The target is the sulfurtransferase TusA family protein from bacteria.

Target sequence: MSSKDQTDSVKTAPSPSVEAATLVPDVRLDAGLSGCGELTLLIFQAMKQLAPGQTLEVLAYDLAASVDIPAWCRQTRNSLLITDLATRPQRFVIQKQR

The starting binder is an antibody Fv, with a heavy chain (HC) and a light chain (LC), each numbered sequentially from its first residue.

Starting design: VH: QVQLQESGPGLVKPSETLSLTCTVSGGSITSGDYLWGWIRQPPGKGLEWIGSIYGGLIEYYNPSLKSRVTISVDTSKNQFSLKMNSMTAADTAVYYCARAGVEQPGDDEPLILLGFDYWGQGTLVTVSS VL: QSALTQPPSVSGAPGQRVAISCTGSSANIGDDSEFHWYQQLPRTAPKLLIYGNSKRASGVPDRFSGSQSGTSASLVITGLQPEDEADYFCQSTIHSITRIVFGTGTKVTVL

This is the structural model for those sequences.
């Protein structure tokens, strides 16, 4: 009879779907088909105007956004609160940290 | 010269969605020089900013309304639109669209709003059964 | 809730000076926020009078002037005219252009 400590699935983490349903972002960027450097430039420009704690929703059709946006968040040390890859466009919510 | 014209229904039933469109002539709504806003005024009362769009891409919302408001753009028609869900009698107002200049004083400095210099004539929206 | 408070009304005789205050909440209105002022005649859209704290919009007479001190602003009308009887609104921003706030409004009556 194995320990329940091996079942990491019993530890709760917020579901992205539940967070997406209840979170209303402060600012929205519809990036359309923009990708790569264009996408990160648009995100940088939108985030520059936010105060710490405010949130930016990014809507992106470019499938590379699922790689580029998380990387941008790590590099700039902003929090990626929501990643919803099942919708078209894909949806990301970023929280300004500083 | 720049002109703004609101269009949409003047009567909305409670709990339903308001949909308004602002048609802009004489200037591009995607220009980074301007911010395009929706502002309302209940009869006999003050002005309340609802939300804005900047450069055709970035949407800003009044925190008290943001859960039920969506602003969108149709660049091919040079139009921006307002949708407001779950309308109540308290939402009865004249709805204006307006343009404000935006200035960037330097590459690393925040954008500055220059005031709303062009307004539509406004459209009265009444919420009644 | 408005972060910008104005007196509900002010009045003056023709030729006199009136001043309208716009008091900002220090919690939200920063030192770098700029103030704008609008005149609204009955059943018309607002008209920009003053922008960038003190600059007059095109066609606005020089008897209208604006100023800013800290998180508050003032509109002054000198040489008051009968056509100045209107509602006046101040407006500012929170966090650059991300949030726009209008004042509570002031009715100017010319006696």
């Amino acid at each position: 009879m194995s320990s329940k400590d091996q079942t990491d699935s019993v530890k709760t983490a917020p579901s992205p779907s539940v967070e997406a349903a209840t979170l209303v972002p402060d600012v929205r960027l519809d990036a359309g088909l923009s990708g790569c450097g264009e996408l990160t430039l648009l995100i940088f420009q939108a985030m520059k105007q936010l105060a710490p704690g405010q949130t930016l929703e990014v809507l992106a059709y470019d499938l590379a956004a699922s790689v580029d946006i998380p990387a941008w968040c790590r590099q700039t040390r902003n929090s990626l609160l929501i990643t919803d890859l099942a919708t078209r466009p894909q949806r990301f919510v970023i929280q300004k940290q500083r | 010269q720049v002109q703004l014209q609101e269009s949409g229904p003047g009567l909305v039933k409670p709990s339903e969605t308001l949909s308004l469109t602002c048609t802009v002539s004489g200037g591009s709504i995607t220009s980074g020089d301007y911010l395009w806003g929706w502002i309302r005024q209940p009869p006999g009362k003050g002005l309340e900013w609802i939300g804005s769009i900047y450069g055709g891409l970035i949407e800003y919302y009044n925190p008290s309304l943001k859960s039920r408001v969506t602003i969108s753009v149709d660049t091919s028609k040079n139009q921006f639109s307002l949708k407001m869900n779950s309308m109540t009698a308290a939402d009865t107002a004249v709805y204006y669209c307006a343009r404000a200049g935006v200035e960037q004083p330097g590459d690393d400095e925040p954008l500055i709003l220059l005031g709303f210099d062009y307004w539509g004539q406004g459209t009265l929206v009444t919420v009644s059964s | 809730q408005s972060a910008l408070t104005q007196p509900p009304s002010v009045s003056g005789a023709p030729g006199q000076r009136v001043a309208i205050s716009c008091t900002g909440s220090s919690a939200n209105i920063g030192d770098d926020s700029e103030f704008h002022w609008y005149q609204q005649l009955p059943r018309t859209a607002p008209k920009l009078l003053i922008y960038g704290n003190s600059k007059r919009a095109s066609g606005v007479p020089d008897r209208f002037s604006g100023s800013q001190s800290g998180t508050s602003a003032s509109l002054v009308i000198t040489g008051l005219q009968p056509e100045d009887e209107a509602d006046y609104f101040c407006q500012s921003t929170i966090h650059s252009i991300t949030r726009i706030v209008f004042g509570t409004g002031t009715k100017v009556t010319v006696l």

All structures and binding effects described here are computed estimates, not measurements, and would need experimental confirmation.

### Round 1: Glu59Lys, Tyr60Phe and Tyr61Lys (HC)

The starting design served as the first baseline. All three edits fell in CDR-H2. Glu59 HC paired backbone to backbone with target Arg28 and formed a salt bridge with it. Tyr60 HC packed on target Val27 and hydrogen-bonded to Gln49, while Tyr61 HC only grazed Asp26 and Arg28.

For Glu59Lys, Tyr60Phe and Tyr61Lys together, the binding call was a predicted weakening relative to the baseline, which stayed as it was. The model gave no dependable placement for the new side chains. A likely factor is charge: Lys59 would put a positive group where Glu59 had met the positive Arg28.

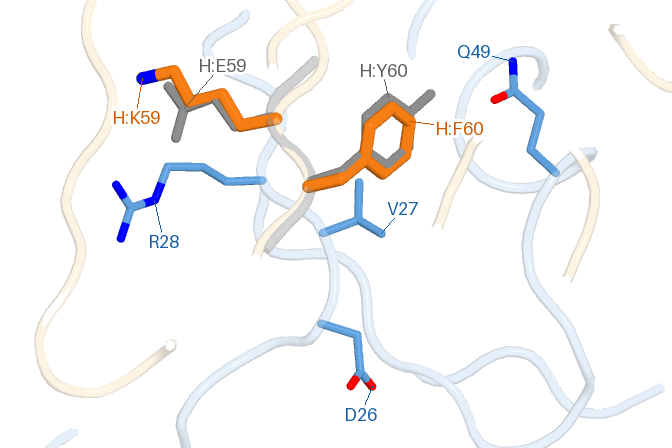
Tyr60Phe and Glu59Lys (HC) laid onto the earlier design's pose, with the old side chains gray, the new ones orange and target residues Asp26, Val27, Arg28 and Gln49 blue. Each close-up shows one of several predicted models, with close polar atoms joined by dashes; the text goes by what most predictions agree on, which may be fewer bonds.

### Round 2: Thr98Val (LC)

Thr98 LC, in CDR-L3, packed against target Gln49.

The predicted consequence of Thr98Val was stronger binding, and the edit was carried forward into a new baseline. Val98 LC still packed on Gln49. Elsewhere, Ile58 HC now reached Gln45, Tyr60 HC packed on Gln49, and the backbone of Leu111 HC hydrogen-bonded to Gln49, while His95 LC lost its packing on Ala51. Since the edited residue kept the same contact, the gain may have come through these small shifts around it.

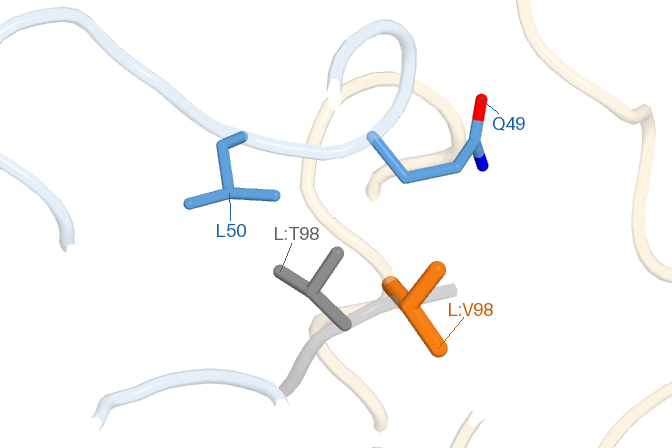
Thr98Val (LC) beside target residues Gln49 and Leu50.

### Round 3: Ile58Phe, Tyr60Arg and Asp107Glu (HC)

Ile58 HC packed on target Gln45 and Ala46, and Tyr60 HC on Val27 and Gln49. Asp107 HC, in CDR-H3, made a backbone hydrogen bond to Lys48.

Engineered into the baseline together, Ile58Phe, Tyr60Arg and Asp107Glu were predicted to loosen binding greatly, and none was kept. No trustworthy pose emerged, so the new contacts are unknown. One plausible contributor is Arg60, which would set a charged side chain against Val27 in place of an aromatic ring, but the three effects cannot be separated.

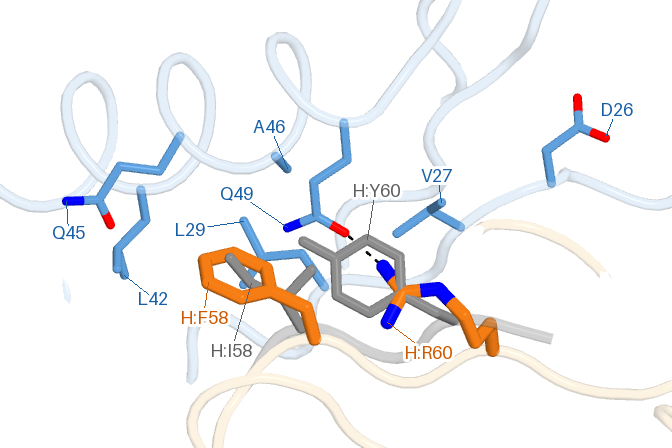
Ile58Phe and Tyr60Arg (HC) near target residues Asp26, Val27, Leu29, Leu42, Gln45, Ala46 and Gln49.

### Round 4: Tyr60Leu and Pro110Leu (HC)

Tyr60 HC still packed on target Val27 and Gln49. Pro110 HC, in CDR-H3, made only marginal contact with Lys48 and Gln49.

Introducing Tyr60Leu and Pro110Leu into the binder greatly decreased its predicted affinity for the target, so the baseline stood. Again the variant's pose was too uncertain to read contacts from. Leucine is greasy enough for Val27 but lacks tyrosine's flat ring, which may have mattered; the share owed to Pro110Leu is unknown.

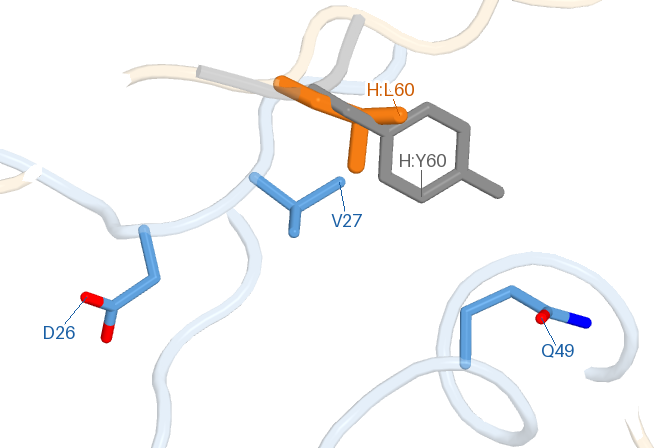
Tyr60Leu (HC) with target residues Asp26, Val27 and Gln49.

### Round 5: Leu57Arg (HC)

Leu57 HC, in CDR-H2, shared a backbone-to-backbone hydrogen bond with target Asp30, and its side chain packed on Leu42.

What Leu57Arg produced, where the target is concerned, was much tighter predicted binding, and Arg57 HC entered the baseline. The backbone pairing with Asp30 and the packing on Leu42 both survived. The new side chain added hydrogen bonds to the backbone of Asp30 and Ala31. Arginine is probably favored because it is long enough to pack along its length and polar enough to form hydrogen bonds that leucine cannot.

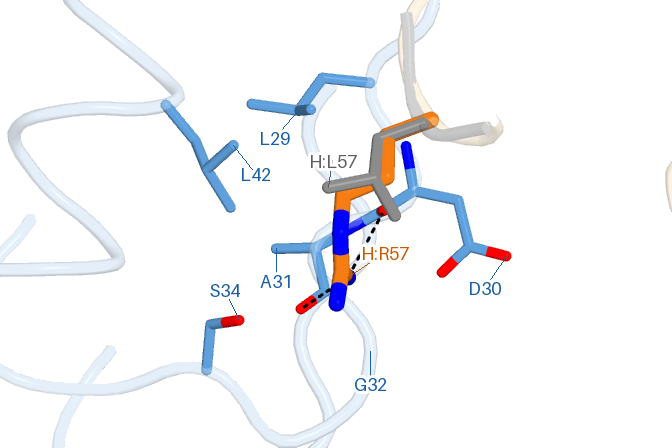
Leu57Arg (HC) among target residues Leu29, Asp30, Ala31, Gly32, Ser34 and Leu42.

### Round 6: Leu111Asp (HC)

Leu111 HC, in CDR-H3, packed on target Gln49 and made a backbone hydrogen bond to it.

Leu111Asp appeared to impair predicted binding severely, and the baseline kept its leucine. Yet Asp111 HC looked well placed: it held the earlier contacts with Gln49, added another hydrogen bond there and formed a salt bridge with Lys48. Meanwhile Arg57 HC gave up its packing on Leu42, Ile58 HC its packing on Gln45, and Asp107 HC its backbone hydrogen bond to Lys48. Those losses may have contributed, but the contacts do not fully explain so large a drop.

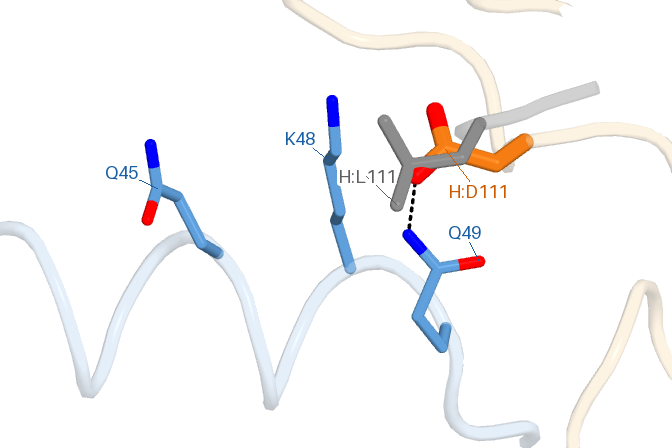
Leu111Asp (HC) facing target residues Gln45, Lys48 and Gln49.

### Round 7: Gly32Ser, Leu111Asp (HC) and Val98Thr (LC)

Leu111Asp returned with two companions. Gly32 HC, in CDR-H1, had no steady contact with the target. Leu111 HC and Val98 LC both packed on target Gln49, the former also through a backbone hydrogen bond.

For Gly32Ser, Leu111Asp and Val98Thr, the binding call was again a predicted weakening relative to the baseline, and no edit was adopted. Asp111 HC repeated its salt bridge with Lys48 and its hydrogen bonds to Gln49, Thr98 LC packed on Gln49, and Ser32 HC touched nothing steadily. Tyr60 HC lost its packing on Gln49, a possible cost, though the contacts as a whole leave the result unclear.

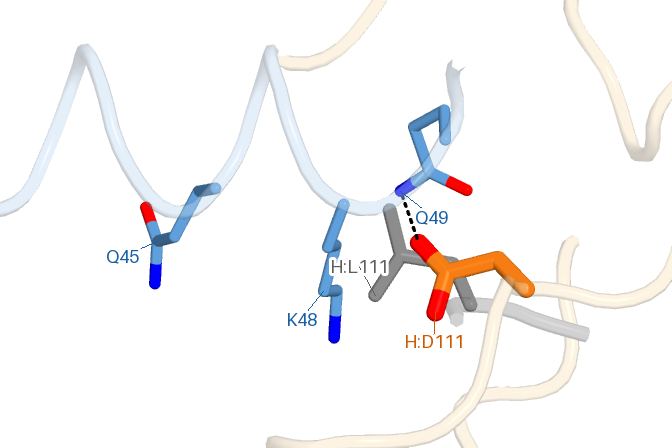
Leu111Asp (HC), in the variant that also carries Gly32Ser and Val98Thr, with target residues Gln45, Lys48 and Gln49.

### Round 8: Gly55Leu, Leu111Asp (HC) and Val98Thr (LC)

Here Gly55Leu took the place of Gly32Ser. Gly55 HC, in CDR-H2, made no steady contact with the target; Leu111 HC and Val98 LC had the Gln49 contacts already described.

The predicted consequence of Gly55Leu, Leu111Asp and Val98Thr was stronger binding, and all three were carried forward. Leu55 HC packed on target Leu42 and Gln45. Asp111 HC bridged to Lys48 and hydrogen-bonded to Gln49, while Thr98 LC packed on Val27 and Gln49. Arg57 HC packed on Ala31 but lost its side-chain hydrogen bonds. The new hydrophobic contact from Leu55 may have tipped the balance, but no variant tested that edit alone.

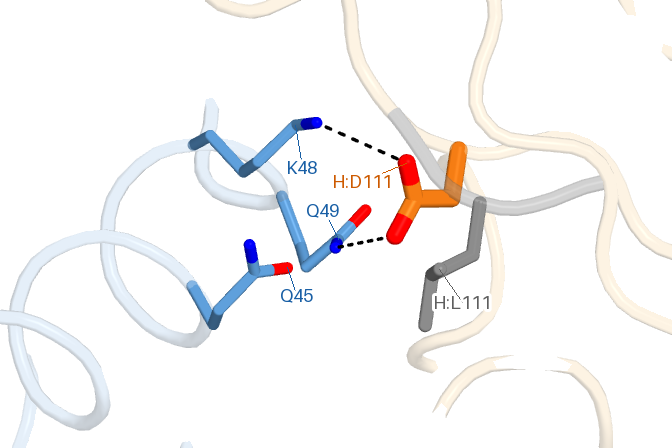
Leu111Asp (HC), in the variant that also carries Gly55Leu and Val98Thr, with target residues Gln45, Lys48 and Gln49.

### Round 9: Tyr54Pro, Arg57Thr (HC) and Ile97Pro (LC)

Tyr54 HC, in CDR-H2, lightly brushed target Gln45 and Gln49. Arg57 HC paired through its backbone with Asp30 and packed on Ala31 and Leu42. Ile97 LC, in CDR-L3, packed on Gln49.

Engineered into the baseline, Tyr54Pro, Arg57Thr and Ile97Pro were together predicted to loosen binding greatly, and the baseline was unchanged. Thr57 HC kept only the backbone pairing, Pro54 HC had no steady contact, and Pro97 LC hardly met Gln49. The salt bridge from Asp111 HC to Lys48 also disappeared. Threonine is probably too short to replace arginine's packing, though the blame cannot be divided.

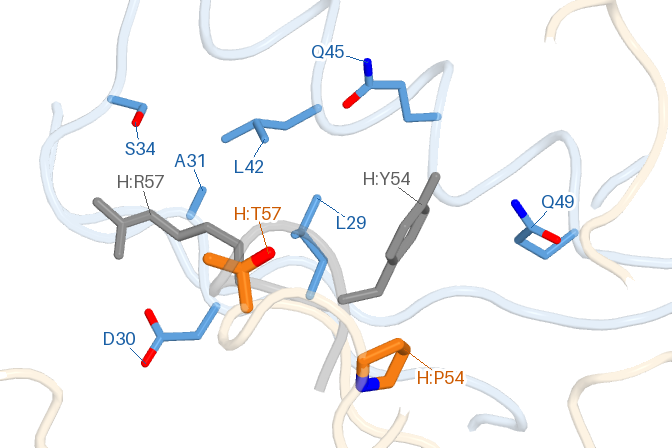
Arg57Thr and Tyr54Pro (HC) with target residues Leu29, Asp30, Ala31, Ser34, Leu42, Gln45 and Gln49.

### Round 10: Tyr54Arg and Tyr60Phe (HC)

Tyr54 HC touched target Gln45 and Gln49 only lightly. Tyr60 HC packed on Val27, having lost both its hydrogen bond and its packing at Gln49 in earlier baselines.

Introducing Tyr54Arg and Tyr60Phe into the binder increased its predicted affinity for the target, and both joined the baseline. Phe60 HC packed on Val27 and Gln49, Arg54 HC just brushed Gln45, and Arg57 HC regained a side-chain hydrogen bond to the backbone of Asp30. Phenylalanine keeps the aromatic ring without the hydroxyl, which probably suits a site used mainly for packing. The two edits were not separated.

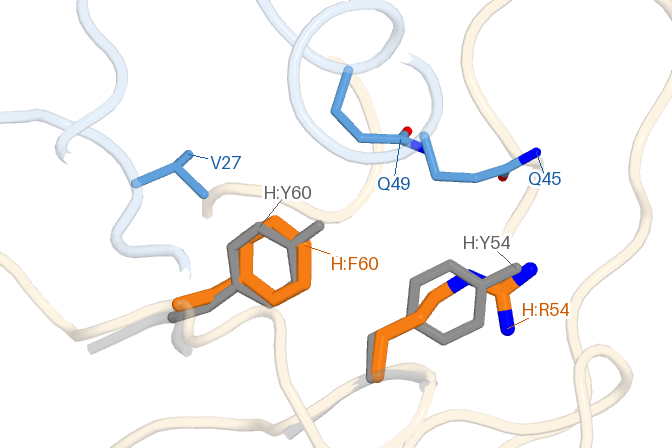
Tyr60Phe and Tyr54Arg (HC) near target residues Val27, Gln45 and Gln49.

### Round 11: Gly106Ala (HC)

Gly106 HC, in CDR-H3, came only marginally near target Lys48.

What Gly106Ala produced, where the target is concerned, was essentially unaltered predicted binding, and the baseline was retained. Ala106 HC had no steady contact. A single added methyl group at a spot that contributes little would be expected to change little.

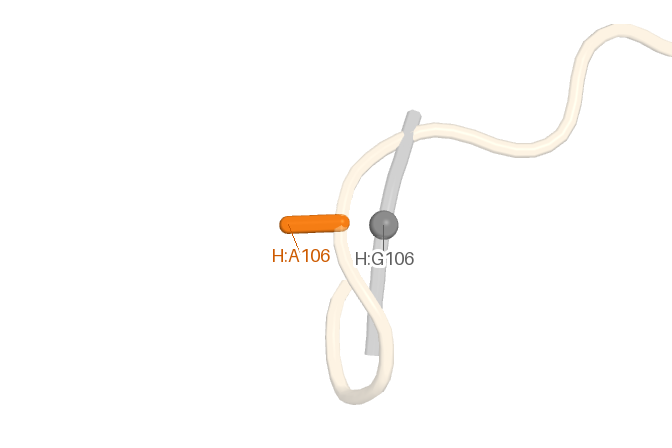
Gly106Ala (HC), with no target residue close enough to be drawn.

### Round 12: Asp108Arg (HC)

Asp108 HC, also in CDR-H3, had a faint contact with target Phe44.

Asp108Arg appeared to have almost no effect on predicted binding, and the baseline remained. Arg108 HC made no steady contact, so even a reversal of charge probably met little resistance here. His95 LC lost its contacts with Gln49, Leu50 and Ala51, and why that carried no visible penalty is unclear.

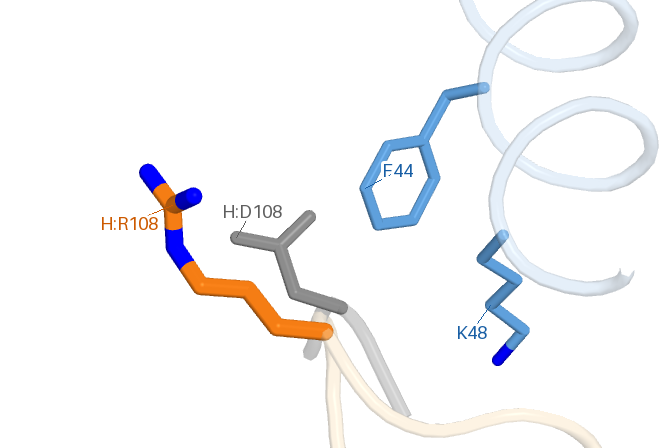
Asp108Arg (HC) with target residues Phe44 and Lys48.

### Round 13: Ile58Val (HC)

Ile58 HC, in CDR-H2, packed on target Gln45 and Ala46.

For Ile58Val, the binding call was a large predicted weakening relative to the baseline, which kept isoleucine. Val58 HC made only slight contact with Val27, Arg28, Leu29 and Ala46. Leu55 HC lost its packing on Leu42 and Gln45, and new hydrogen bonds from Arg57 HC to Ala31 and Ser34 did not make up for it. Valine is one carbon shorter than isoleucine, probably enough to leave this spot poorly filled.

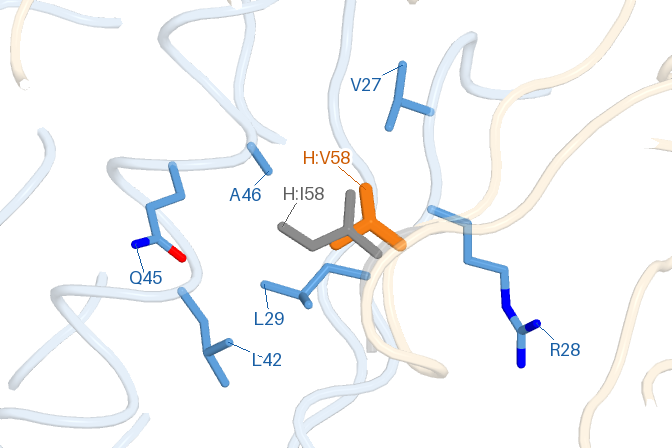
Ile58Val (HC) among target residues Val27, Arg28, Leu29, Leu42, Gln45 and Ala46.

### Round 14: Arg57Phe, Ile58Thr and Glu59Asp (HC)

These edits changed three neighbors in CDR-H2. Arg57 HC hydrogen-bonded to target Asp30 through backbone and side chain and packed on Asp30, Ala31 and Leu42. Ile58 HC packed on Gln45 and Ala46. Glu59 HC paired with Arg28 and bridged to it, despite lying near the like-charged Asp30.

The predicted consequence of Arg57Phe, Ile58Thr and Glu59Asp was much weaker binding, and none was carried forward. No reliable pose was obtained. Phenylalanine cannot replace arginine's side-chain hydrogen bond, a likely part of the loss, but the edits cannot be told apart.

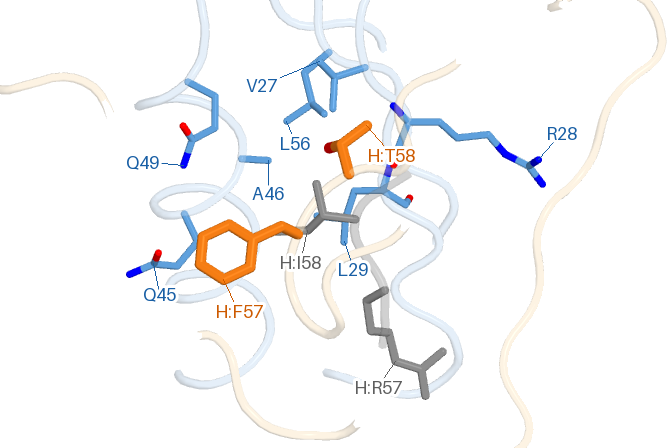
Ile58Thr and Arg57Phe (HC) laid onto the earlier design's pose, with target residues Val27, Arg28, Leu29, Gln45, Ala46, Gln49 and Leu56.

### Round 15: Pro110Glu (HC) and Ile97Asn (LC)

Pro110 HC lay at the margin of target Lys48 and Gln49, while Ile97 LC packed on Gln49.

Engineered into the baseline, Pro110Glu and Ile97Asn were predicted to loosen binding, and the baseline held. Glu110 HC stayed marginal and formed no salt bridge with Lys48. Asn97 LC met Gln49 only weakly, and the backbone hydrogen bond from Asp111 HC to Gln49 was lost. Replacing greasy isoleucine with smaller, polar asparagine probably cost some packing.

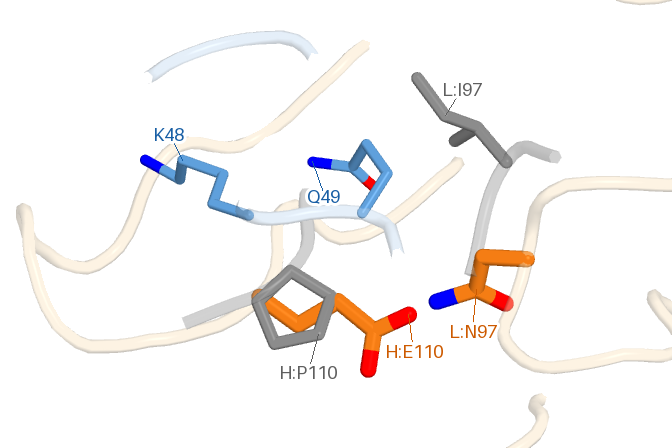
Pro110Glu (HC) and Ile97Asn (LC) near target residues Lys48 and Gln49.

### Round 16: Phe60Leu (HC)

Phe60 HC packed on target Val27 and Gln49.

Introducing Phe60Leu into the binder greatly decreased its predicted affinity for the target, and phenylalanine stayed. Leu60 HC still packed on Val27 but no longer on Gln49. Leu55 HC also lost Leu42, and Thr98 LC lost Val27. The likely reason is that leucine lacks the broad aromatic face that can cover both target residues.

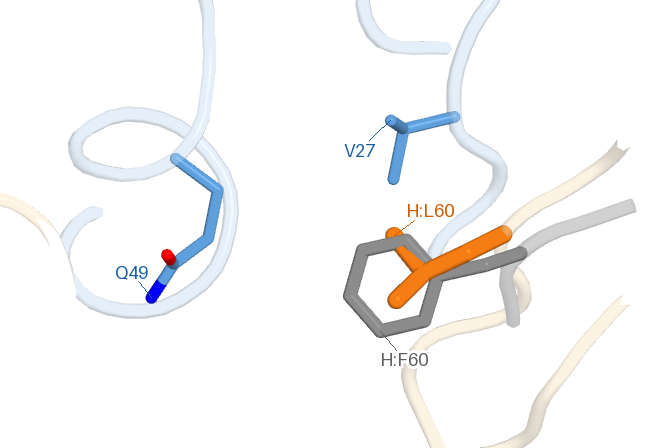
Phe60Leu (HC) with target residues Val27 and Gln49.

### Round 17: Asp111Leu (HC)

Asp111 HC formed a salt bridge with target Lys48, and hydrogen-bonded to and packed on Gln49.

What Asp111Leu produced, where the target is concerned, was much weaker predicted binding, and aspartate was retained. Leu111 HC kept only its packing on Gln49, and Leu55 HC lost its contact with Leu42. Leucine cannot pair with the positive charge of Lys48, which probably accounts for part of the drop.

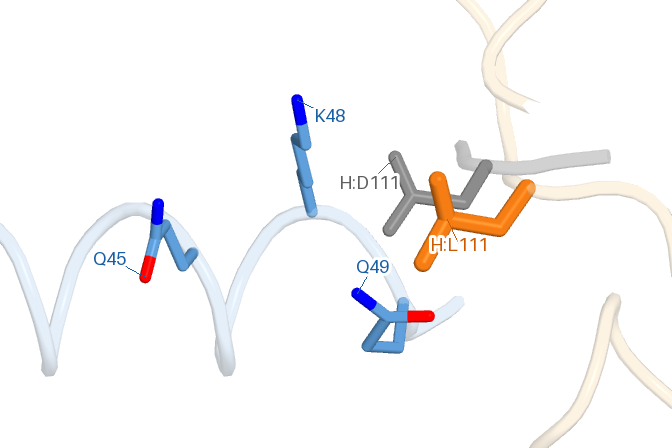
Asp111Leu (HC) facing target residues Gln45, Lys48 and Gln49.

### The final design

The overall best was the baseline set in round 10, predicted to bind far better than the starting design. It carries Tyr54Arg, Gly55Leu, Leu57Arg, Tyr60Phe and Leu111Asp, all in HC; LC ended as it began.

Final design: VH: QVQLQESGPGLVKPSETLSLTCTVSGGSITSGDYLWGWIRQPPGKGLEWIGSIRLGRIEFYNPSLKSRVTISVDTSKNQFSLKMNSMTAADTAVYYCARAGVEQPGDDEPDILLGFDYWGQGTLVTVSS VL: QSALTQPPSVSGAPGQRVAISCTGSSANIGDDSEFHWYQQLPRTAPKLLIYGNSKRASGVPDRFSGSQSGTSASLVITGLQPEDEADYFCQSTIHSITRIVFGTGTKVTVL

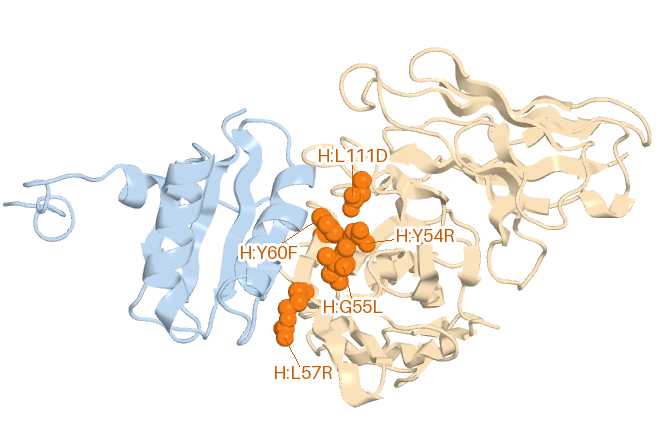
The whole final complex, target pale blue and binder pale orange, with the side chains that differ from the start shown as orange spheres.

### What this target wants from a binder

The predictions favor a CDR-H2 that carries most of the interface. Position 57 HC wants a long side chain that both packs and hydrogen-bonds: arginine beat leucine on its own, while threonine and phenylalanine appeared only in losing combinations. Position 58 HC wants isoleucine against target Gln45 and Ala46; even valine alone was costly. Position 60 HC wants an aromatic ring over Val27 and Gln49, and leucine should be avoided. Glutamate at 59 HC suits Arg28, and leucine at 55 HC offers packing on Leu42 and Gln45, though neither position was tested alone.

In CDR-H3, position 111 HC depends on its surroundings. Aspartate pairs with Lys48 and was strongly favored over leucine in the final design, yet it was predicted to hurt when introduced alone earlier. A good-looking salt bridge is therefore no guarantee. Positions 106 and 108 HC tolerated the single changes tried and seem to be poor places to seek large gains.

In CDR-L3, a greasy isoleucine at 97 LC looks preferable to proline or asparagine, although both were tested only alongside other edits. At 98 LC, valine beat threonine early on, but threonine returned within a winning combination, so the preference there remains open.